# Minibinder mutations against an ABC transporter ATPase subunit

The target was the ABC-type multidrug transport system ATPase subunit.

Target sequence: MTTTAIEAPIAVSATSVRRSFGSVQAVVDASLSVSRGTVTALIGPNGCGKTTLMLMLSGLLTPDAGEIRVGGVSPSTHGAAVRASIGWMPDQLGTWDNLTCLQSLTLVGRSYKQSAAAARAHGVGLLEKVHLSEFADQPARVLSRGQKQRLSLARALVNDPTLLLLDEPANGLDPRSRIELRQLVRDLAAEGRAVLVSSHVLSELDEMVDEAVFMSKGRTLGADADAMVAKARTNYRLTALDHPGLLDALARMGIEHIDAEASVTLAVADRNQAAALLKRLVDAGVAIDSFGSAGSALEQTYLAMNEERR

Starting binder: SEIEEYFKDKKKRNIRILKRLHDEDVDGDSEEDIKFRKEFDKNQDDVVAFLLYYNYLGIDIPKEFK

Predicted complex (target, then binder):
């Protein structure tokens, strides 16, 4: 049976990429792809190679081995074309504090050979897109962290990229700023862009992403992560009015669990065993506050990765 | 870093180009403007890569822009 689904073009692919710095193997074996119109998360602990991988995707850093294609061409041979098609939002929010918000965007547009008039007009439109129009003539130093993050995203958009590389964009944001970021990222992908978003905290990317690539110790774990999810028991999250009492009860029952300070995560084989566990805890006098599955397939995969690391 | 070493000999040129781009006078028909645009065309991708890298580091580009 022929499928009627239309597959989106791949905007970037990395195949078996490696990079070392002296004796430090920052990326050991990384593979990923991101399709236009989608948001892909790159998830892993700090120091696992995420930023090094993104530097290689941008063409700022050459891999020691493997292959990268951006829009079908290699950054090694077509660096200018690749950099013209990508937007980069770094983890460090360099705001160029001595320039106004509009001057910053205009200068970036000028560097992409936009005329002075076109760069300024485009900068005005981008400030509108990220909800910073009232700060156009303000120096960047007066901006809050969330506003600096939105300015940084606007700078990444100046060249109208088909691929966005967002390094830890949700880090340090309050819940309202995270909701705003989610909407902006979803809208950018809906306009036909590919978006790669890194994070070390999966919950920060909730409802933002379509797919995930997990990374640990310099390796992407796509196939391994799928196998881990297929093998993983269903994770349940529970809270109790007396957290130490919950921990004591679980220990007495010999039930393995992960203490998350305000909650407990534990794995059970199926929903029937979860229900039986709940009954046992209640019968033992534990005042359960909440008990439920630990969320999406992405969250289940992340929890399985953390168990494997332990 | 090796990226920083790559830009070591290019930093002064790239900053000079960026300062001229910040000064919106470069779009004219003077010989100075035309000469500048030819130099910028030759180095445009290096300037873009320079901006991407220094943006990654969170380093302010020149205070002299004020």
């Amino acid at each position: 049976m022929t499928t009627t689904a239309i597959e989106a073009p791949i905007a970037v692919s990395a195949t078996s990429v490696r990079r070392s710095f002296g004796s430090v193997q920052a990326v050991v074996d990384a593979s990923l792809s991101v399709s236009r119109g989608t948001v892909t998360a790159l998830i892993g602990p700090n120091g696992c190679g995420k930023t090094t991988l993104m530097l290689m995707l941008s063409g700022l850093l050459t891999p020691d081995a493997g292959e990268i294609r951006v829009g079908g061409v290699s950054p090694s041979t077509h660096g200018a074309a690749v950099r013209a098609s990508i937007g980069w939002m770094p983890d460090q929010l360099g705001t160029w504090d001595n320039l106004t918000c509009l001057q910053s965007l205009t200068l970036v547009g000028r560097s992409y050979k936009q005329s002075a008039a076109a760069a300024r007009a485009h900068g005005v439109g981008l400030l509108e897109k990220v909800h910073l129009s009232e700060f156009a003539d303000q120096p960047a130093r007066v901006l809050s962290r969330g506003q600096k993050q939105r300015l940084s995203l606007a700078r990444a958009l100046v060249n109208d990229p088909t691929l966005l590389l967002l390094d830890e964009p949700a880090n340090g944001l309050d819940p309202r700023s995270r909701i705003e970021l989610r909407q902006l990222v979803r809208d950018l992908a809906a306009e036909g862009r590919a978006v790669l978003v890194s994070s070390h905290v999966l919950s920060e990317l909730d409802e933002m992403v379509d797919e995930a690539v997990f990374m640990s110790k310099g390796r992407t774990l796509g196939a391994d992560a799928d196998a881990m999810v297929a093998k993983a028991r269903t994770n349940y999250r529970l809270t109790a009015l007396d957290h130490p009492g919950l921990l004591d009860a679980l220990a007495r029952m010999g039930i393995e669990h992960i203490d998350a300070e305000a909650s407990v995560t534990l794995a059970v084989a199926d929903r029937n065993q979860a229900a039986a566990l709940l009954k046992r805890l209640v019968d033992a006098g534990v005042a359960i506050d909440s008990f439920g599955s630990a969320g999406s397939a992405l969250e289940q995969t992340y929890l399985a990765m953390n168990e494997e690391r332990r | 870093s090796e990226i920083e070493e790559y830009f070591k000999d290019k930093k002064k040129r790239n900053i000079r180009i960026l300062k001229r781009l910040h000064d919106e006078d470069v779009d004219g028909d003077s010989e100075e403007d035309i000469k500048f645009r030819k130099e910028f065309d030759k180095n445009q991708d290096d300037v873009v890569a320079f901006l991407l890298y220094y943006n990654y580091l969170g380093i302010d580009i020149p205070k002299e822009f004020k």

All structures and binding outcomes here were computational predictions, and none was measured.

## Trial 1: F65N

F65, in the binder's third helix, lay against target L99 and L107. Replacing it with asparagine left the predicted stability of the complex about the same, and the starting design remained the parent. N65 made no consistent contact, suggesting that the ring contributed little in this design.

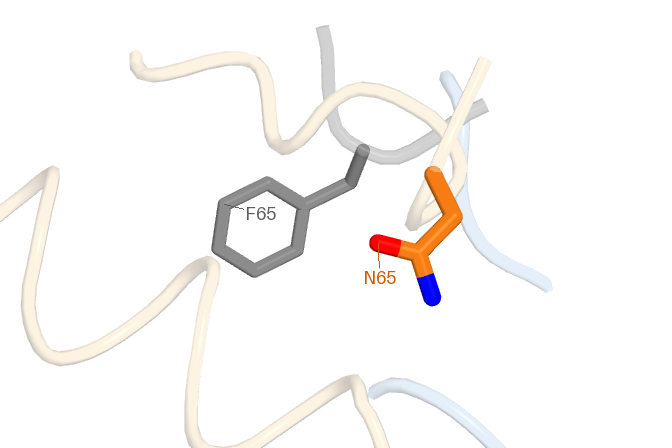
F65N, old binder overlaid on the new pose, with the old side chain gray and the new orange; target residues, blue elsewhere, are too distant to appear. Only one of the repeated predictions is pictured each time, with dashes for its possible hydrogen bonds; only those that persist from model to model count as bonds in the text.

## Trial 2: L51Q/L52P

In binder helix 2, L51 touched target W96 and L52 touched target R83. The pair of mutations was predicted to destabilize the complex and was dropped. The binder shifted, placing Q51 against target V108 and P52 against target W88 and P90. Proline may have strained the helix, although its effect could not be separated from that of the polar glutamine.

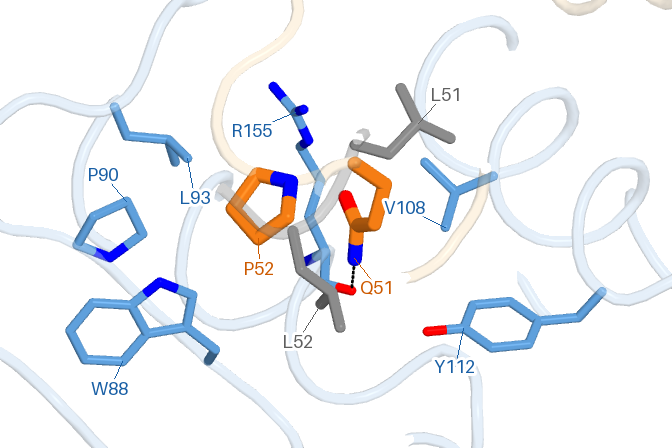
L51Q/L52P, old binder overlaid on the new pose, with target W88, P90 and V108.

## Trial 3: L57F/I61V

Binder L57 in helix 2 grazed target Q92, while I61 in helix 3 rested on target W96. Predicted stability hardly moved, so the parent stayed. F57 found no lasting partner and V61 only brushed target T95, so the added aromatic bulk apparently went unused.

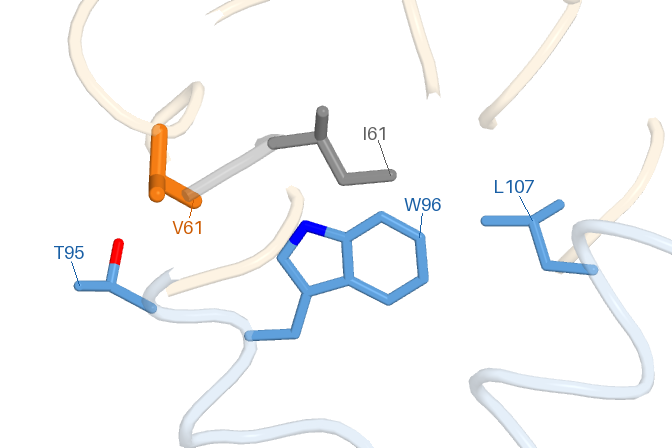
I61V with target T95, W96 and L107.

## Trial 4: N55M

N55, in binder helix 2, sat against target P90 and hydrogen-bonded to target R155. Methionine was predicted to stabilize the complex, and this design became the parent. M55 packed against target W96 and hydrogen-bonded to it through its own backbone. Neighbouring binder Y56 left target T51 for W96 and R155. A longer, flexible side chain probably helped by reaching the tryptophan's broad ring.

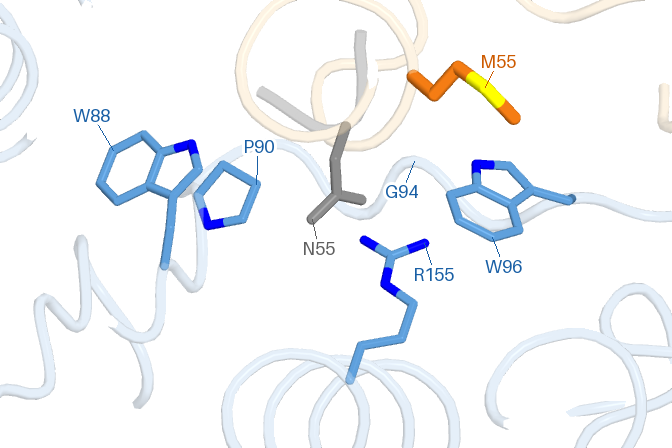
N55M with target W88, P90, W96 and R155.

## Trial 5: L18A

Binder L18, in helix 1, contacted target L107. Trimming it to alanine was predicted to destabilize the complex, and leucine was retained. A18 scarcely reached L107, and the backbone bond from binder M55 to target W96 disappeared. A methyl group was probably too small to cover this hydrophobic spot.

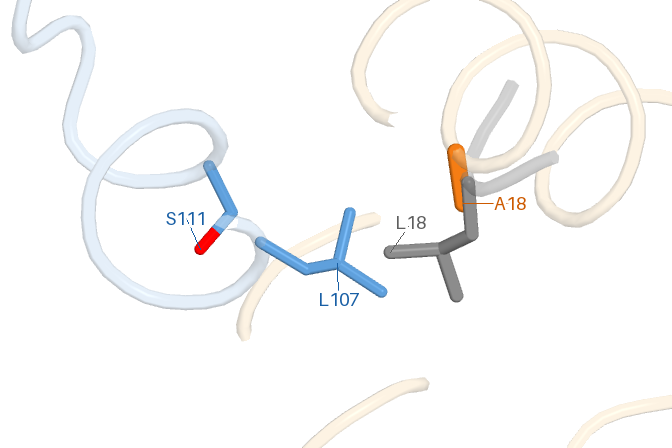
L18A with target L107 and S111.

## Trial 6: L18E/D27H

Binder L18 rested on target L107, and loop residue D27 skimmed target R110, S115 and A116. A large destabilization was predicted, and neither mutation was kept. Both new residues lacked steady contacts, and the binder moved, breaking the salt bridge from its E2 to target R19. A carboxylate is a poor partner for leucine, so L18E plausibly hurt, as L18A had, but D27H may have shared the blame.

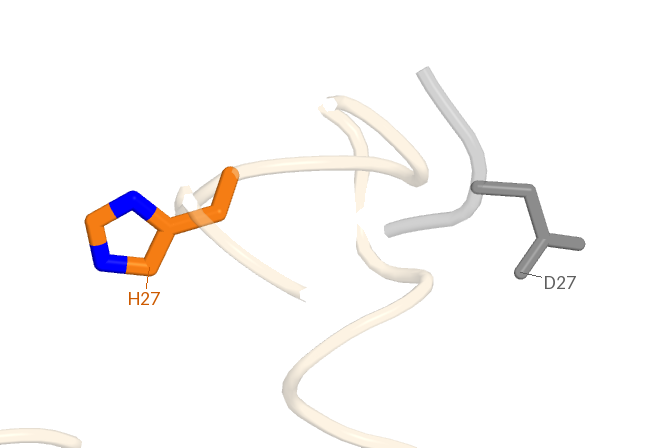
D27H, old binder overlaid on the new pose, with no target residue near enough to draw.

## Trial 7: E2Q/L51F

E2, in binder helix 1, formed a salt bridge with target R19, and binder L51 touched target W96. Together the mutations were predicted to destabilize the complex strongly, so the parent stood. Q2 hydrogen-bonded to R19, and F51 spread across target W96, L107, V108 and S111, but binder M55 and Y56 lost their hold on W96. The ring may have crowded out its neighbours, the lost charge pair may have mattered, or both.

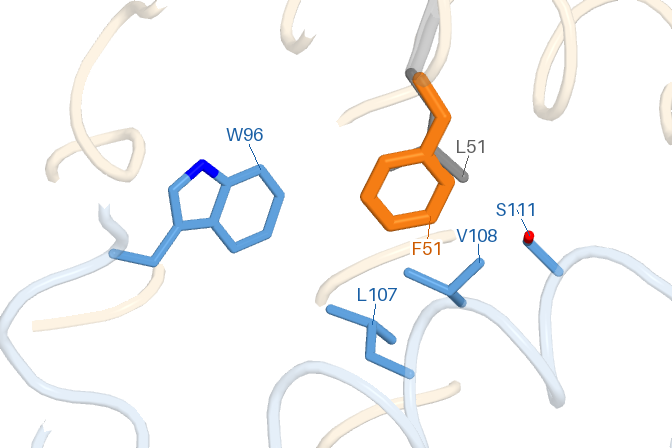
L51F with target W96, L107, V108 and S111.

## Trial 8: F65K

In this parent, binder F65 lay on target L99 and L107 and made backbone hydrogen bonds with target D97 and N98. Lysine was predicted to destabilize the complex and was discarded. K65 held no steady contact, and binder M55 and Y56 lost interactions with target W96. Since F65N had been neutral, either position 65 mattered more after N55M or lysine suited this hydrophobic patch less than asparagine did.

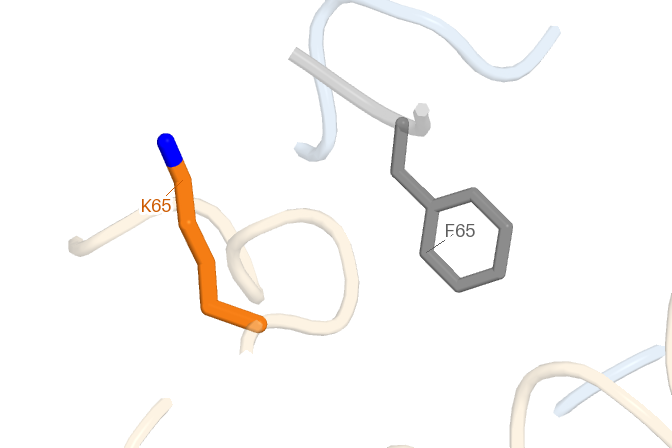
F65K, old binder overlaid on the new pose, with no target residue within drawing distance.

## Trial 9: G58I

G58, in the loop after binder helix 2, lightly touched target G94. With isoleucine the complex was predicted to be less stable, and glycine stayed. I58 only grazed target W96, while helix 2 lost contacts with target R83, W88 and R155. The turn may have needed backbone angles that glycine adopts easily and a β-branched residue resists.

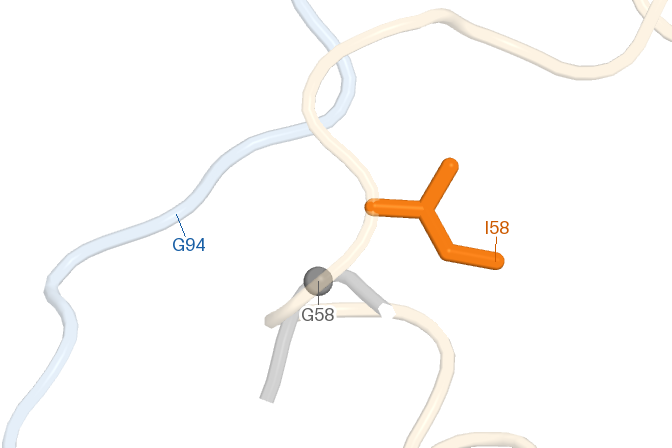
G58I with target G94.

## Trial 10: I3V

Binder I3, early in helix 1, nestled against target L60 and L61. Valine was predicted to destabilize the complex severely and was rejected. V3 kept only a faint touch on target L60, and distant contacts with target W96 and N98 were lost. The shorter side chain may have loosened an anchor, though the local contacts did not fully explain so large an effect.

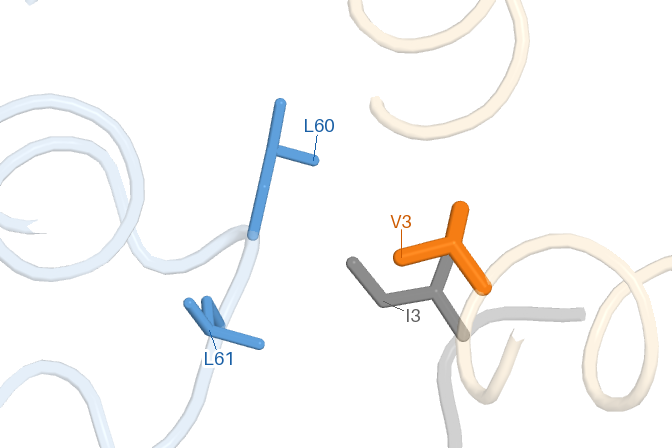
I3V with target L60 and L61.

## Trial 11: I61V/P62A

In binder helix 3, I61 touched target W96, whereas P62 had no regular partner. The pair was predicted to stabilize the complex and joined N55M in the new parent. V61 stayed on W96, and A62 gained packing against target L99. Alanine may have let the helix settle closer. I61V had brought no gain alongside L57F, which hinted at P62A as the cause, but neither was tested alone.

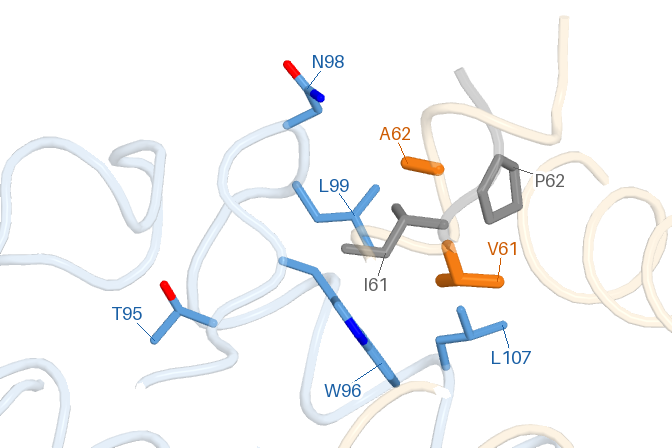
I61V/P62A with target W96, N98, L99 and L107.

## Trial 12: H22Q

H22, in binder helix 1, leaned on target Q103. Glutamine made no clear difference to predicted stability and was not adopted. Q22 merely brushed target L99, Q103 and L107, so the histidine's packing appeared dispensable.

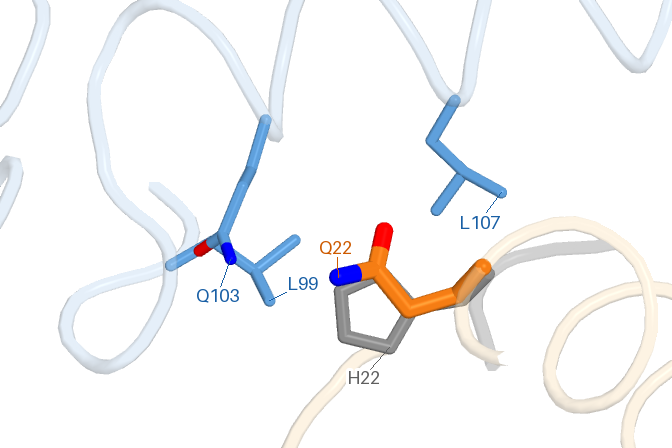
H22Q with target L99, Q103 and L107.

## Trial 13: I3M/M55Q

Binder I3 contacted target L60 and L61, and binder M55 now contacted target P90, W96 and R155. The complex was predicted to be about as stable as before, and the parent was kept. M3 still packed against target L60, unlike valine, and Q55 against target W96, unlike the original asparagine. Reach may therefore have mattered most at both positions, unless opposing effects cancelled.

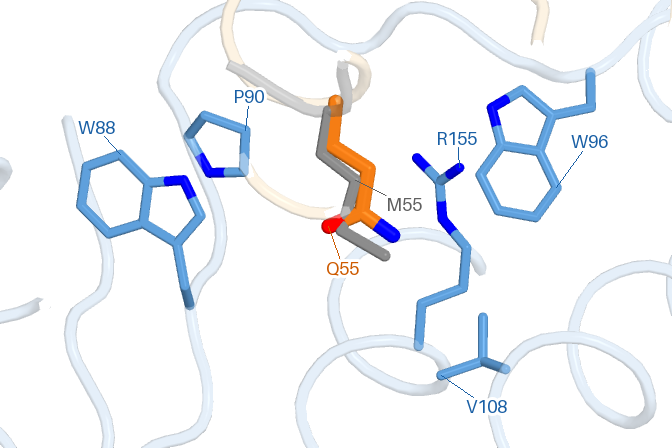
M55Q with target P90, W96 and R155.

## Trial 14: L21Y/V61F

Binder L21, in helix 1, lay along target R110, and binder V61 touched target W96. The mutations were predicted neither to stabilize nor to destabilize the complex appreciably, and were set aside. Y21 kept the R110 contact, and F61 added target L107. Binder F65 lost L107, however, so one ring may simply have replaced another.

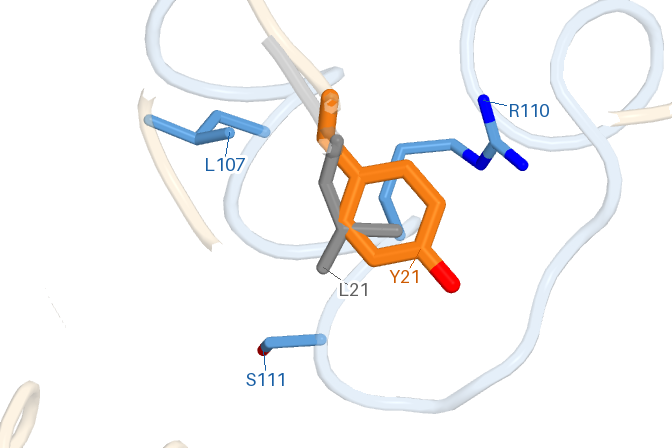
L21Y with target L107, R110 and S111.

## Trial 15: L52Y

Binder L52 sat against target R83 and W88. Predicted stability was essentially unchanged with tyrosine, leaving the parent in place. Y52 additionally reached target S58, L60 and I86, and hydrogen-bonded to target Y112 and the I86 backbone. These richer contacts did not explain the flat outcome; the cost of stripping water from the hydroxyl may have offset them.

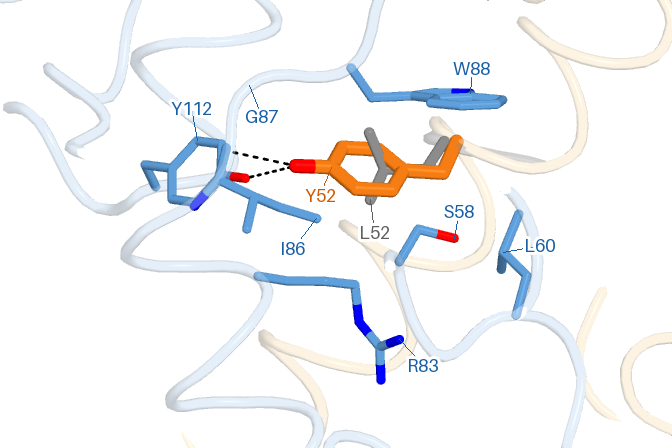
L52Y with target S58, L60, R83, I86, W88 and Y112.

## Trial 16: E24W/V61F

Binder loop residue E24 skimmed target R110, while binder V61 rested on target W96. The prediction showed little change in stability, and neither mutation was carried forward. W24 remained at the fringe, and F61 again gained target L107 as binder F65 lost it. Extra bulk seemed only to redistribute the packing.

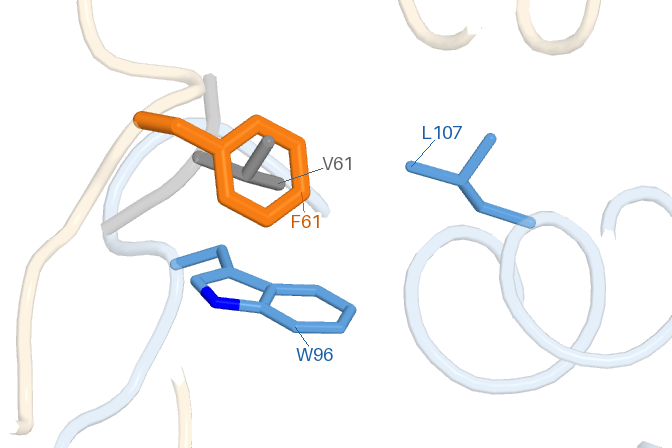
V61F with target W96 and L107.

## The best design and what the target favored

The best design came from trial 11. Its mutations, N55M/I61V/P62A, were predicted to stabilize the complex greatly relative to the start.

Final binder: SEIEEYFKDKKKRNIRILKRLHDEDVDGDSEEDIKFRKEFDKNQDDVVAFLLYYMYLGIDVAKEFK

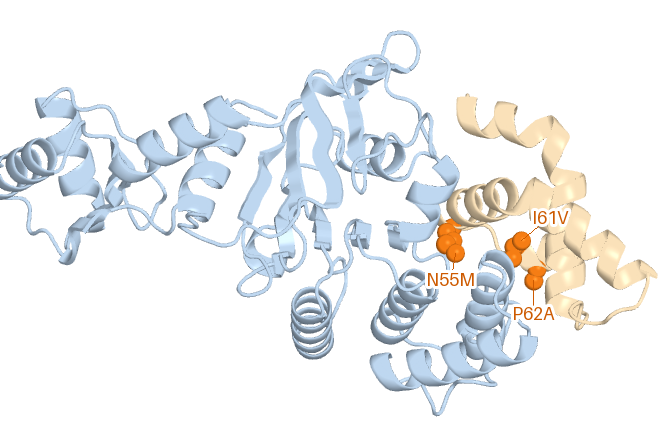
The final complex, target pale blue and binder pale orange, with the N55M/I61V/P62A side chains as orange spheres.

The predictions favored a binder that gathered medium-sized side chains around target W96: leucine at 51, valine at 61 and a long, flexible residue such as methionine at 55, with alanine at 62 against target L99. They also favored nonpolar side chains long enough to reach target L60 from binder position 3 and target L107 from position 18. Binder E2, D41 and D45 kept salt bridges to target R19, K113 and R83, respectively, though none was tested in isolation.

The predictions disfavored shortening binder residue 3 or 18, replacing G58 with a branched residue, and placing lysine at 65. Proline at 52, glutamate at 18 and glutamine or phenylalanine at 51 were also suspect, but appeared only in paired mutations. Larger aromatics at binder positions 21, 24, 52, 57 and 61 brought no predicted gain in the designs tried, even where they added contacts.